# Nanobody variants against a Burkholderia PDZ domain-containing protein

Target, a PDZ domain-containing protein from Burkholderia: VVPAATATRAAPAMHTAAAPVGTATATRTAARPPQHGDRLGLTMHPLTDDERRSTGLPVGMMVDAVRGPAARAGIEPGDVVLELNETLLESPADVPALEANGGDVIAVLIQRNHARRFVSVRVR

Starting nanobody, numbered sequentially along the chain: QLQLVESGGGLVQAGGSLRLSCTASGSVFYMGWFRQGPGKEREFVAVINDRGGTTRYVDSVKGRFTISRDNAKNTLYLQMNSLKSEDTAVYYCAADDGSGLSFDYWGKGTRVTVSS

Computed backbone of the complex, before any changes:
Amino acid sequence: VVPAATATRAAPAMHTAAAPVGTATATRTAARPPQHGDRLGLTMHPLTDDERRSTGLPVGMMVDAVRGPAARAGIEPGDVVLELNETLLESPADVPALEANGGDVIAVLIQRNHARRFVSVRVR
Amino acid sequence: QLQLVESGGGLVQAGGSLRLSCTASGSVFYMGWFRQGPGKEREFVAVINDRGGTTRYVDSVKGRFTISRDNAKNTLYLQMNSLKSEDTAVYYCAADDGSGLSFDYWGKGTRVTVSS
Repeated sequence: VVPAATATRAAPAMHTAAAPVGTATATRTAARPPQHGDRLGLTMHPLTDDERRSTGLPVGMMVDAVRGPAARAGIEPGDVVLELNETLLESPADVPALEANGGDVIAVLIQRNHARRFVSVRVR
Repeated sequence: QLQLVESGGGLVQAGGSLRLSCTASGSVFYMGWFRQGPGKEREFVAVINDRGGTTRYVDSVKGRFTISRDNAKNTLYLQMNSLKSEDTAVYYCAADDGSGLSFDYWGKGTRVTVSS
């Protein structure tokens, strides 16, 4: 278990970023939320207009459900994922490549209760 | 208190280009551009993080606008190319210092008018 970063005033931690490869298109019509973050164990949706207004965030992915690596790392439903390995998230299409190229540990930046935390998620 | 000062707005013909600038007085986590067109709600345009220029854009400006930062000058830019009449708006620089509420700091805005 990796301790979550608790300070929001410190300079963001620099992590080695994996090079992106390709773009995957997510299906929009699934009966369940799209499968984003399968390696991480996250089910997420892009922030809705209401969520952008309430959080003040222009981009990001709202966590709907957690399992596996993300749950073990302490990520919870209602968190907003802002970055994977220092790459800003905007839409479901961003996630598969970042998971594939992220290595054994992925640095996840979340916002919870108006505070930001870096969370190290071990996917293997 | 973080202060943001925009410049570079003006009148430009459709198809033209304009470069906006925004200087920040202190450290920032994210910087971005937002805009508010006549009779519309403020909308997100572009954002850049503090660590290497990872950027995101609203779909309507992708391929036409480029956000960038010069960290040595603590200055944010928006290069706007292939301008359209629907880009007419007051453009706001906004910033987020990572310490609390997202995008708490806003400039006064700079007006961009695109004539057809």

All structures and binding outcomes here are predictions from computed models, and none is measured.

Round 1. When introduced into this binder, p.Arg56Leu + p.Ser99His improves predicted binding. Just past CDR2, Arg56 hydrogen-bonds to the target's Leu88 backbone and pairs with its Asp94. Leucine gives up both bonds and rests against target Val59, Leu88, Leu89 and Glu90 in a shifted pose. Neither residue at CDR3 position 99 makes a lasting contact. The pair becomes the parent, the design on which further changes are made.

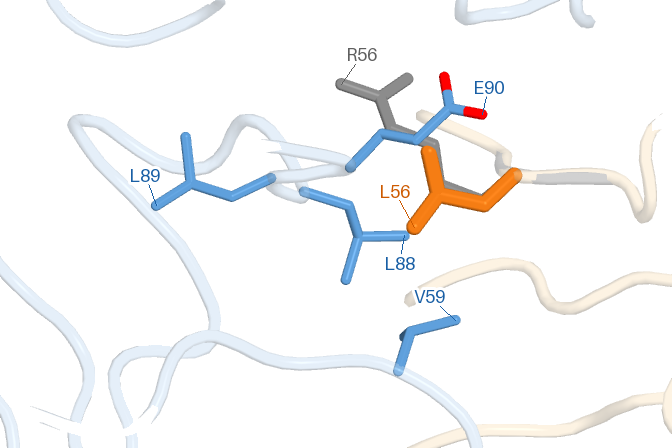
Position 56 in p.Arg56Leu, with the old side chain (gray) overlaid on the new (orange) beside target Val59, Leu88, Leu89 and Glu90 (blue). These views use one predicted model apiece and draw its polar contacts as dashes; some don't hold up in repeat predictions, and the text doesn't count them.

Round 2. As far as predicted binding goes, p.Leu56Arg is detrimental. Arginine regains its bond to the target's Leu88 backbone and forms salt bridges with target Glu90 and Asp94, but the pose moves and binder Phe34 leaves target Pro58. His99 is still present, so leucine itself is preferred in this background and stays.

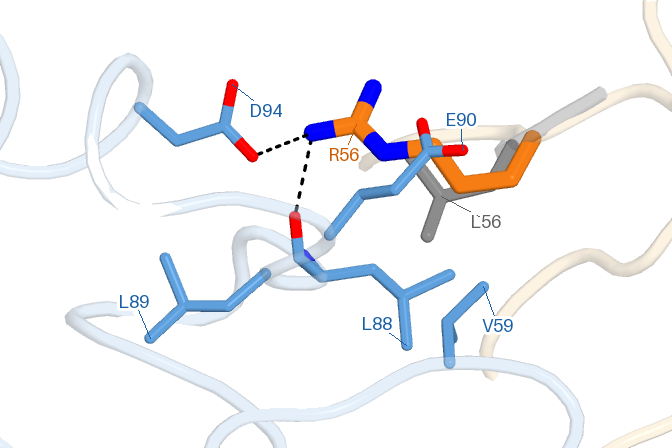
The p.Leu56Arg change beside target Val59, Leu88, Glu90 and Asp94.

Round 3. Once p.Ser27Phe + p.Gly100Thr is in the sequence, affinity is expected to be much lower. In the parent, CDR1 Ser27 has no stable contact and CDR3 Gly100 only grazes target His114. The variant cannot be placed reliably on the target, and the two effects cannot be separated. Neither change is kept.

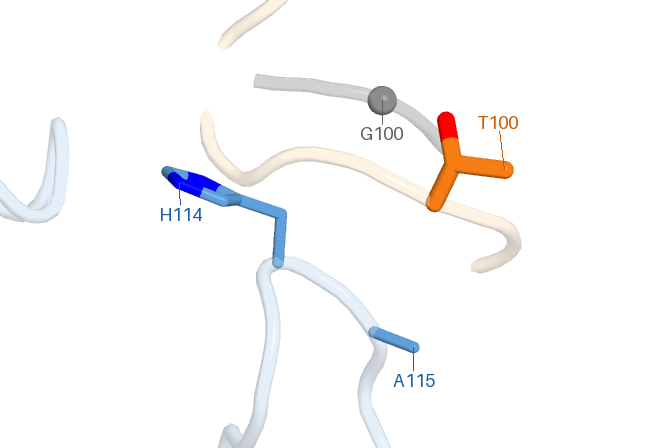
The p.Gly100Thr change near target His114 and Ala115.

Round 4. For p.Phe29Thr, predicted binding deteriorates sharply relative to the parent. Phe29 in CDR1 lies against target Leu109 and Arg116, and the variant has no dependable pose. A small, polar threonine probably cannot cover the same surface as the ring. Phe29 stays.

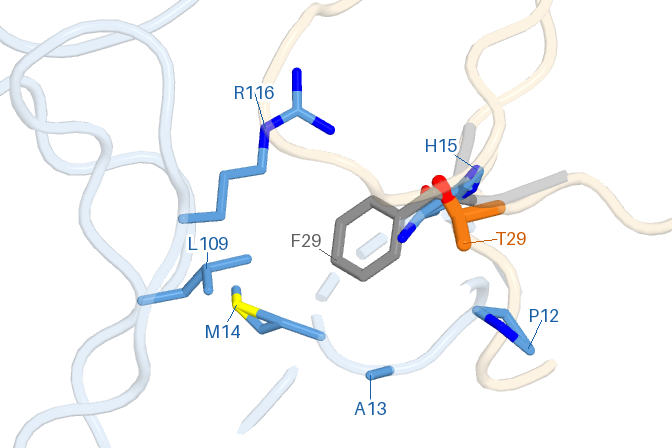
The p.Phe29Thr change overlaid on the parent's pose, with target Leu109 and Arg116.

Round 5. Binding-wise, the p.Gly100Tyr variant is predicted to be severely impaired. Glycine's light touch on target His114 gives way to an uncertain binding mode. Both variants with a side chain here fare badly, suggesting that CDR3 needs glycine's small size or backbone freedom. The parent stands.

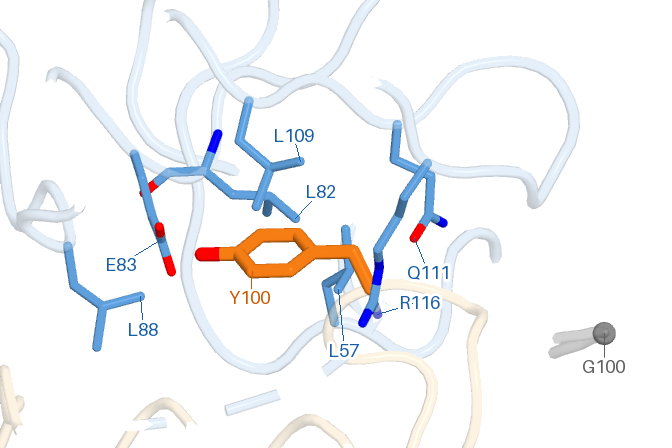
The p.Gly100Tyr change overlaid on the parent's pose, with target Leu109, Gln111 and Arg116.

Round 6. In this binder, p.Val28Gly + p.Phe29Leu greatly impairs modelled binding. Binder Val28 has no regular target partner, whereas Phe29 covers target Leu109 and Arg116. No credible complex emerges, which could reflect the missing ring, a looser CDR1 or both. The pair is dropped.

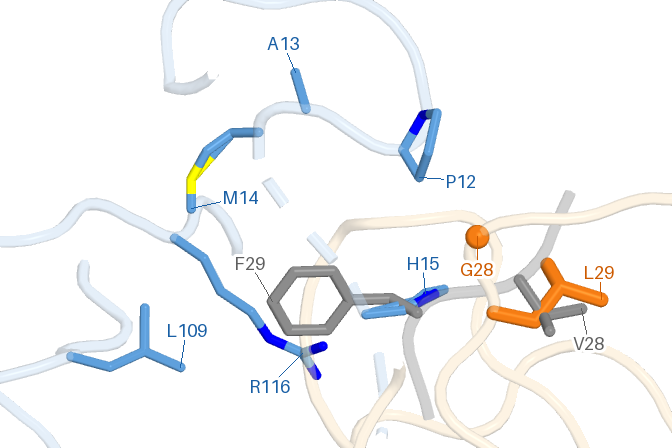
The p.Val28Gly + p.Phe29Leu changes overlaid on the parent's pose, with target Leu109 and Arg116.

Round 7. For predicted binding, p.Phe29Tyr + p.Ser102Arg is strongly detrimental. In the parent, CDR3 Ser102 sits against target Gly56 and Leu57 and hydrogen-bonds to target Gln111 and Arg116. Replacing it along with Phe29 alters two partners of target Arg116 and leaves no trustworthy pose. Neither change goes forward.

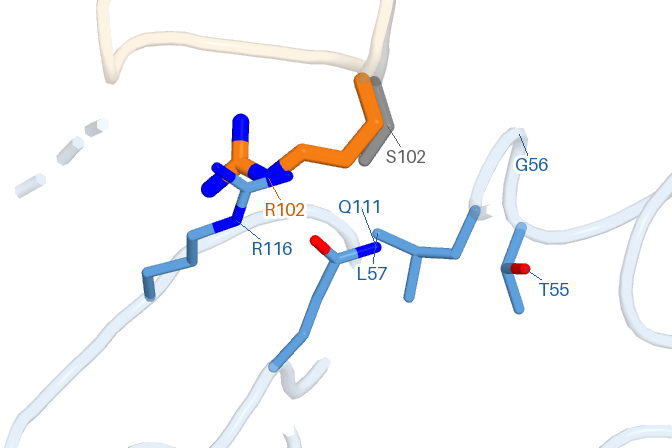
The p.Ser102Arg change overlaid on the parent's pose, with target Gly56, Leu57, Gln111 and Arg116.

Round 8. With p.Phe29Tyr alone, expected affinity is lower. Tyrosine keeps contact with target Leu109 and gains a hydrogen bond to target Glu83, but no longer leans on target Arg116. Binder Ser102 also leaves target Gly56. Accommodating the hydroxyl seems to shift the pose and cost more than the new bond returns, so Phe29 remains.

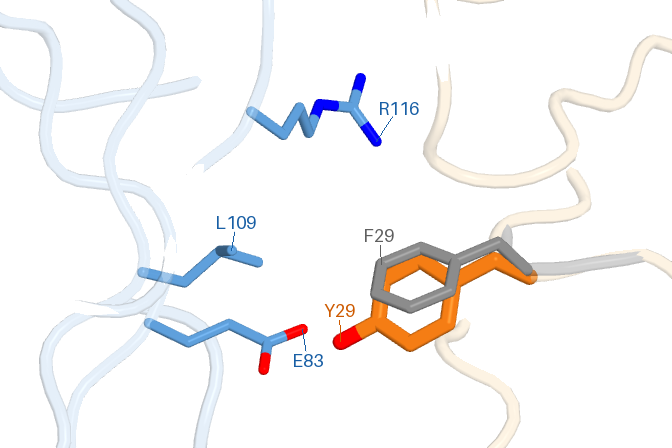
The p.Phe29Tyr change with the parent overlaid, beside target Glu83, Leu109 and Arg116.

Round 9. For p.Thr54Ser, computed binding improves relative to the parent. Thr54 in CDR2 touches target Thr87 and hydrogen-bonds to the target's Glu86 backbone. Serine bonds instead to the target's Leu88 backbone and fits against both its Thr87 and Leu88, while binder Asn49 also reaches that leucine. Losing a methyl group may let the loop settle closer. This variant is the new parent.

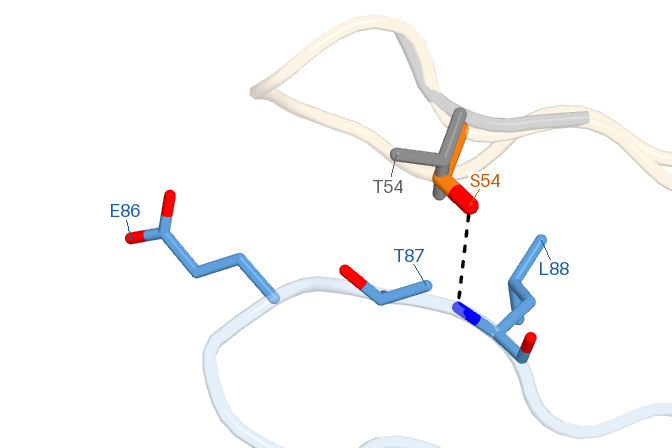
The p.Thr54Ser change beside target Glu86, Thr87 and Leu88.

Round 10. Binding-wise, the p.Leu56Arg variant of this parent is predicted to be improved. Arginine preserves leucine's contacts with target Val59, Leu88 and Glu90, adding a bond to the target's Leu88 backbone and a salt bridge to its Asp94. As the pose shifts, binder Asp50 pairs with target Arg9. Only Ser54 distinguishes this background from that of round 2, so the preference at 56 depends on position 54. Arg56 is carried forward.

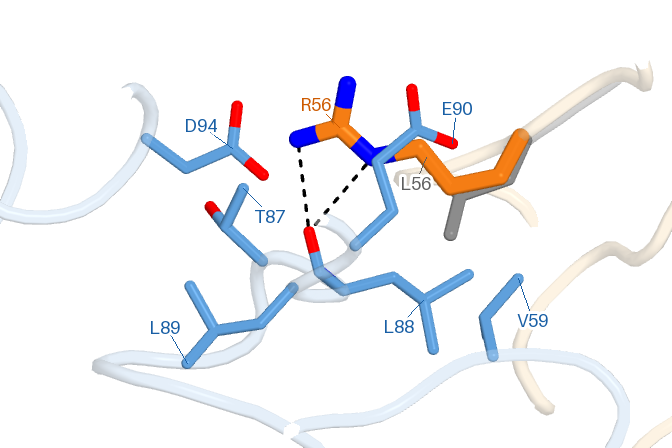
The p.Leu56Arg change among target Val59, Leu88, Glu90 and Asp94.

Round 11. When introduced, p.Asn49Glu severely impairs predicted binding. Asn49 in CDR2 bonds to the target's Glu86 backbone and touches its Leu88, while the variant finds no convincing placement. A negative charge is plausibly repelled by target Glu83 and Glu86. Asn49 stays.

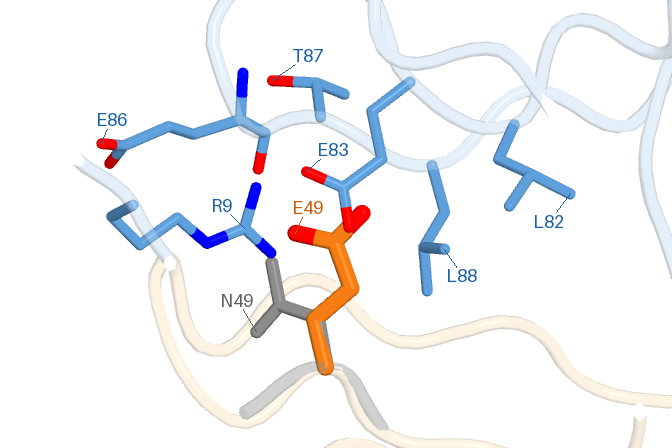
The p.Asn49Glu change overlaid on the parent's pose, with target Glu83, Glu86 and Leu88.

Round 12. As far as modelled binding goes, p.Ser102Arg is detrimental. Arginine retains only the contact with target Gly56, losing target Leu57 and the hydrogen bonds to target Gln111 and Arg116. Binder Phe34 also parts from target Pro58. The site appears ill suited to a long, positive side chain, and Ser102 is retained.

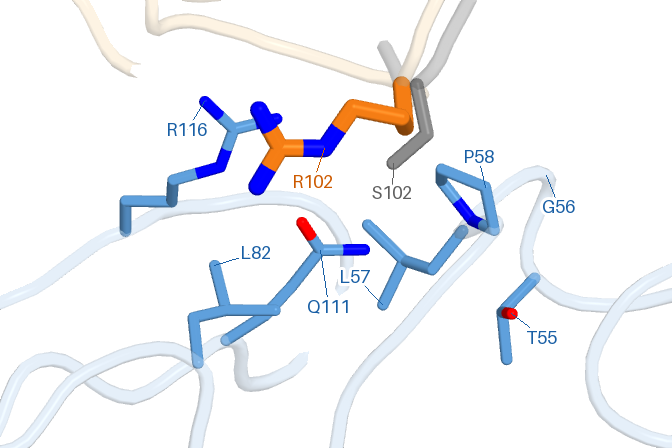
The p.Ser102Arg change near target Gly56, Leu57, Gln111 and Arg116.

Round 13. Once p.Arg51Ser is in place, predicted affinity is about the same. Arg51 in CDR2 forms a salt bridge with target Glu86 but also lies against the like-charged target Arg9. Serine contacts neither, so an attraction and a repulsion may disappear together. The parent is kept.

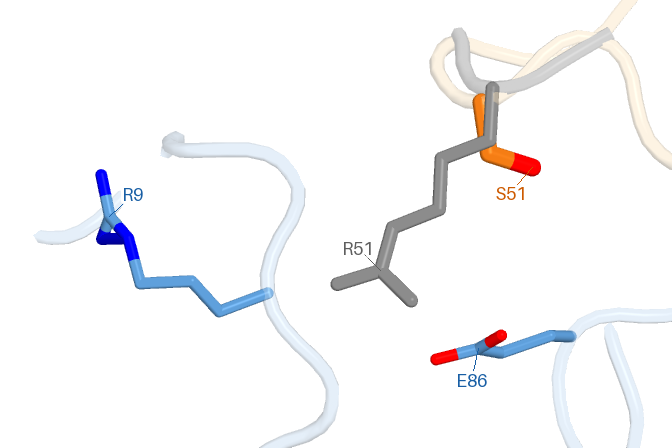
The p.Arg51Ser change with target Arg9 and Glu86.

Round 14. For p.Ser54Val, predicted binding falls far below the parent's. Serine's fit against target Thr87 and Leu88 gives way to an unresolved pose. Valine has no hydroxyl for hydrogen bonding and is branched like the less favored threonine, and both features may count against it. Ser54 stays.

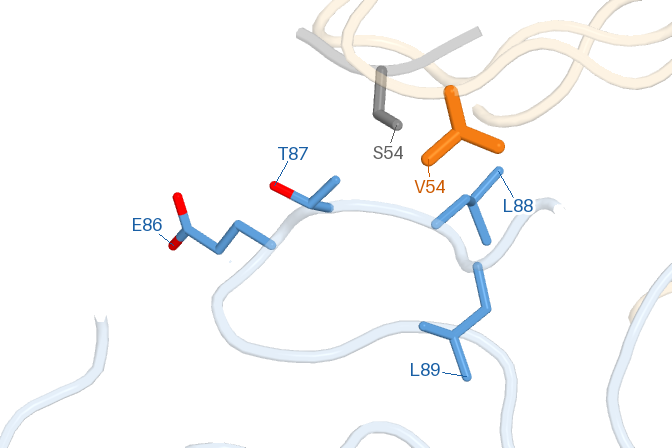
The p.Ser54Val change beside target Glu86, Thr87, Leu88 and Leu89.

Round 15. In modelled binding, the p.Asn49Gln + p.Arg51Asn variant is heavily impaired. Both parent residues engage target Glu86, one through a backbone hydrogen bond and the other by charge. Without a reliable pose, the contacts cannot show which change matters. The pair is discarded.

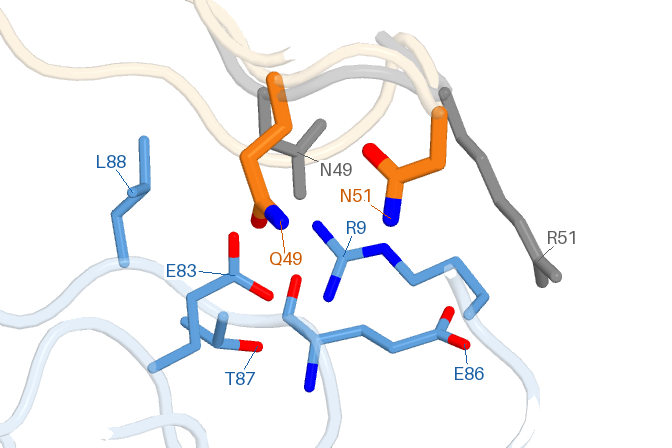
The p.Asn49Gln + p.Arg51Asn changes overlaid on the parent's pose, with target Arg9, Glu86 and Leu88.

Round 16. Introduced alone, p.Asn49Gln has essentially no effect on predicted binding. Glutamine keeps the bond to the target's Glu86 backbone and exchanges contact with target Leu88 for a hydrogen bond to target Glu83. Binder Arg51 gains a salt bridge while Asp50 loses one. Round 15's loss therefore points to Asn51 or the combination, although Ser51 is tolerated. The parent keeps Asn49.

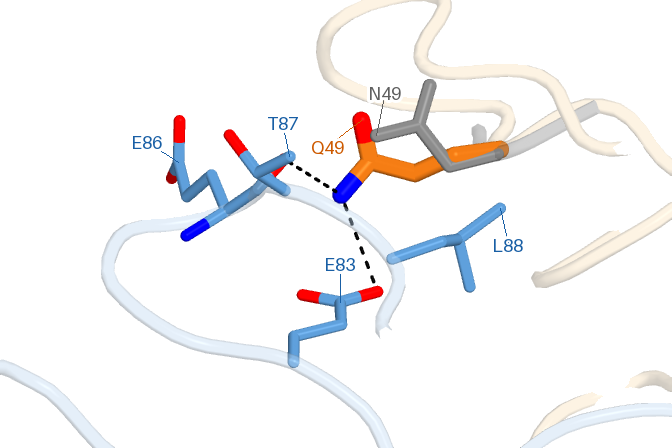
The p.Asn49Gln change with the parent overlaid, beside target Glu83, Glu86 and Leu88.

Round 17. For computed binding, p.Asn49Ser is detrimental. Serine still touches target Leu88 but loses the bond to the target's Glu86 backbone, and binder Asp50 separates from target Arg9. Serine is probably too short to bridge a gap that either amide spans. The change is dropped.

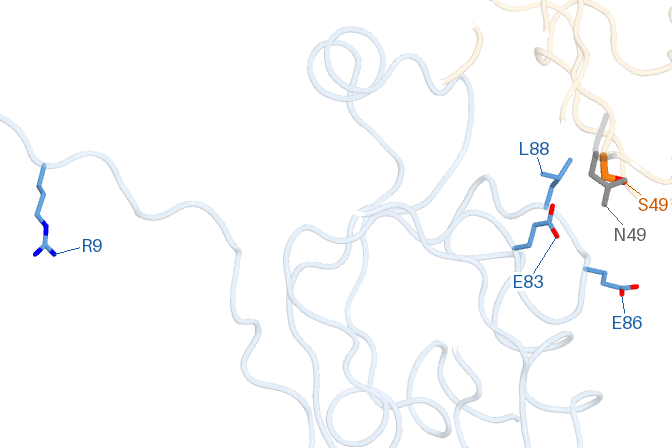
The p.Asn49Ser change with target Arg9, Glu83, Glu86 and Leu88.

Round 18. With p.Arg56Tyr in the sequence, expected affinity is much lower. Tyrosine meets target Val59 and Glu90 but loses the links to target Leu88 and Asp94. In the altered pose, framework Phe34 and Phe44 lose target Pro58 and Val59, respectively. A rigid, neutral ring apparently fits less well than arginine, which stays.

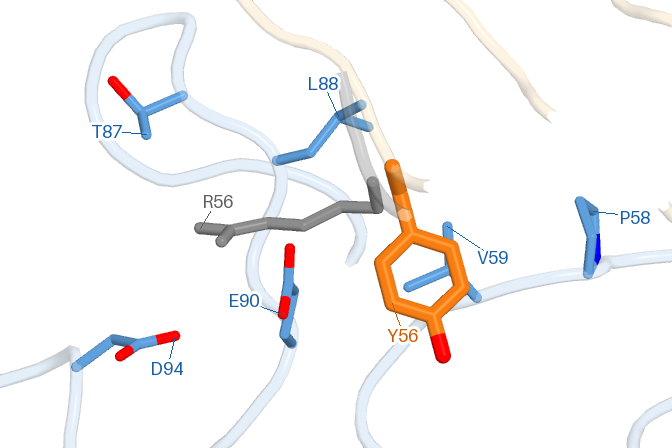
The p.Arg56Tyr change with target Pro58, Val59, Leu88, Glu90 and Asp94.

Round 19. For p.Asp50Val, predicted binding improves on the parent's. Asp50's salt bridge with target Arg9 disappears and valine makes no persistent contact, yet binder Asn49 and Arg51 gain a hydrogen bond and a salt bridge, respectively, with target Glu83. The benefit looks indirect: removing a negative charge may help CDR2 approach this acidic patch. Val50 is kept.

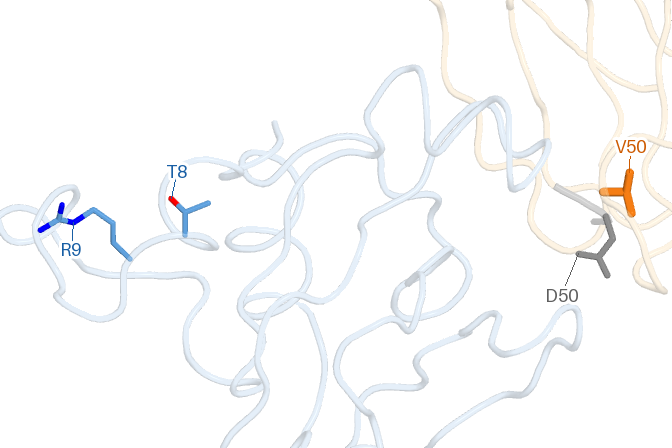
The p.Asp50Val change near target Thr8 and Arg9.

The best design overall carries p.Asp50Val + p.Thr54Ser + p.Ser99His, has a confidently modelled interface and is predicted to bind far better than the start: QLQLVESGGGLVQAGGSLRLSCTASGSVFYMGWFRQGPGKEREFVAVINVRGGSTRYVDSVKGRFTISRDNAKNTLYLQMNSLKSEDTAVYYCAADDGHGLSFDYWGKGTRVTVSS

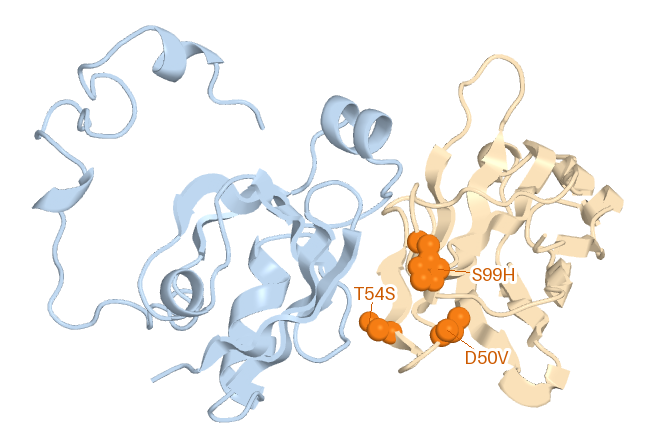
The final complex, with the target pale blue, the binder pale orange and side chains that differ from the start as orange spheres.

The predictions favor a binder that meets the target's Glu83 to Asp94 stretch with hydrogen-bonding and positive side chains. That means an amide at binder position 49, serine at 54 and, alongside that serine, arginine at 56. Valine outperforms aspartate at 50, while Arg51 can give way to serine, at least with Asp50 present. His99 has no demonstrated benefit of its own.

Elsewhere, the models favor phenylalanine at 29 against target Leu109 and Arg116, glycine at 100, and a small hydrogen-bonding serine at 102. Several unvaried binder residues also support the interface: Phe34, Phe44 and Phe103 gather around target Pro58, Tyr30 bonds to target Glu83, and Asp96 pairs with target Arg116. The predictions argue against acidic residues at 49 and 50, branched side chains at 54, tyrosine at 29 or 56, and added bulk at 100 or 102.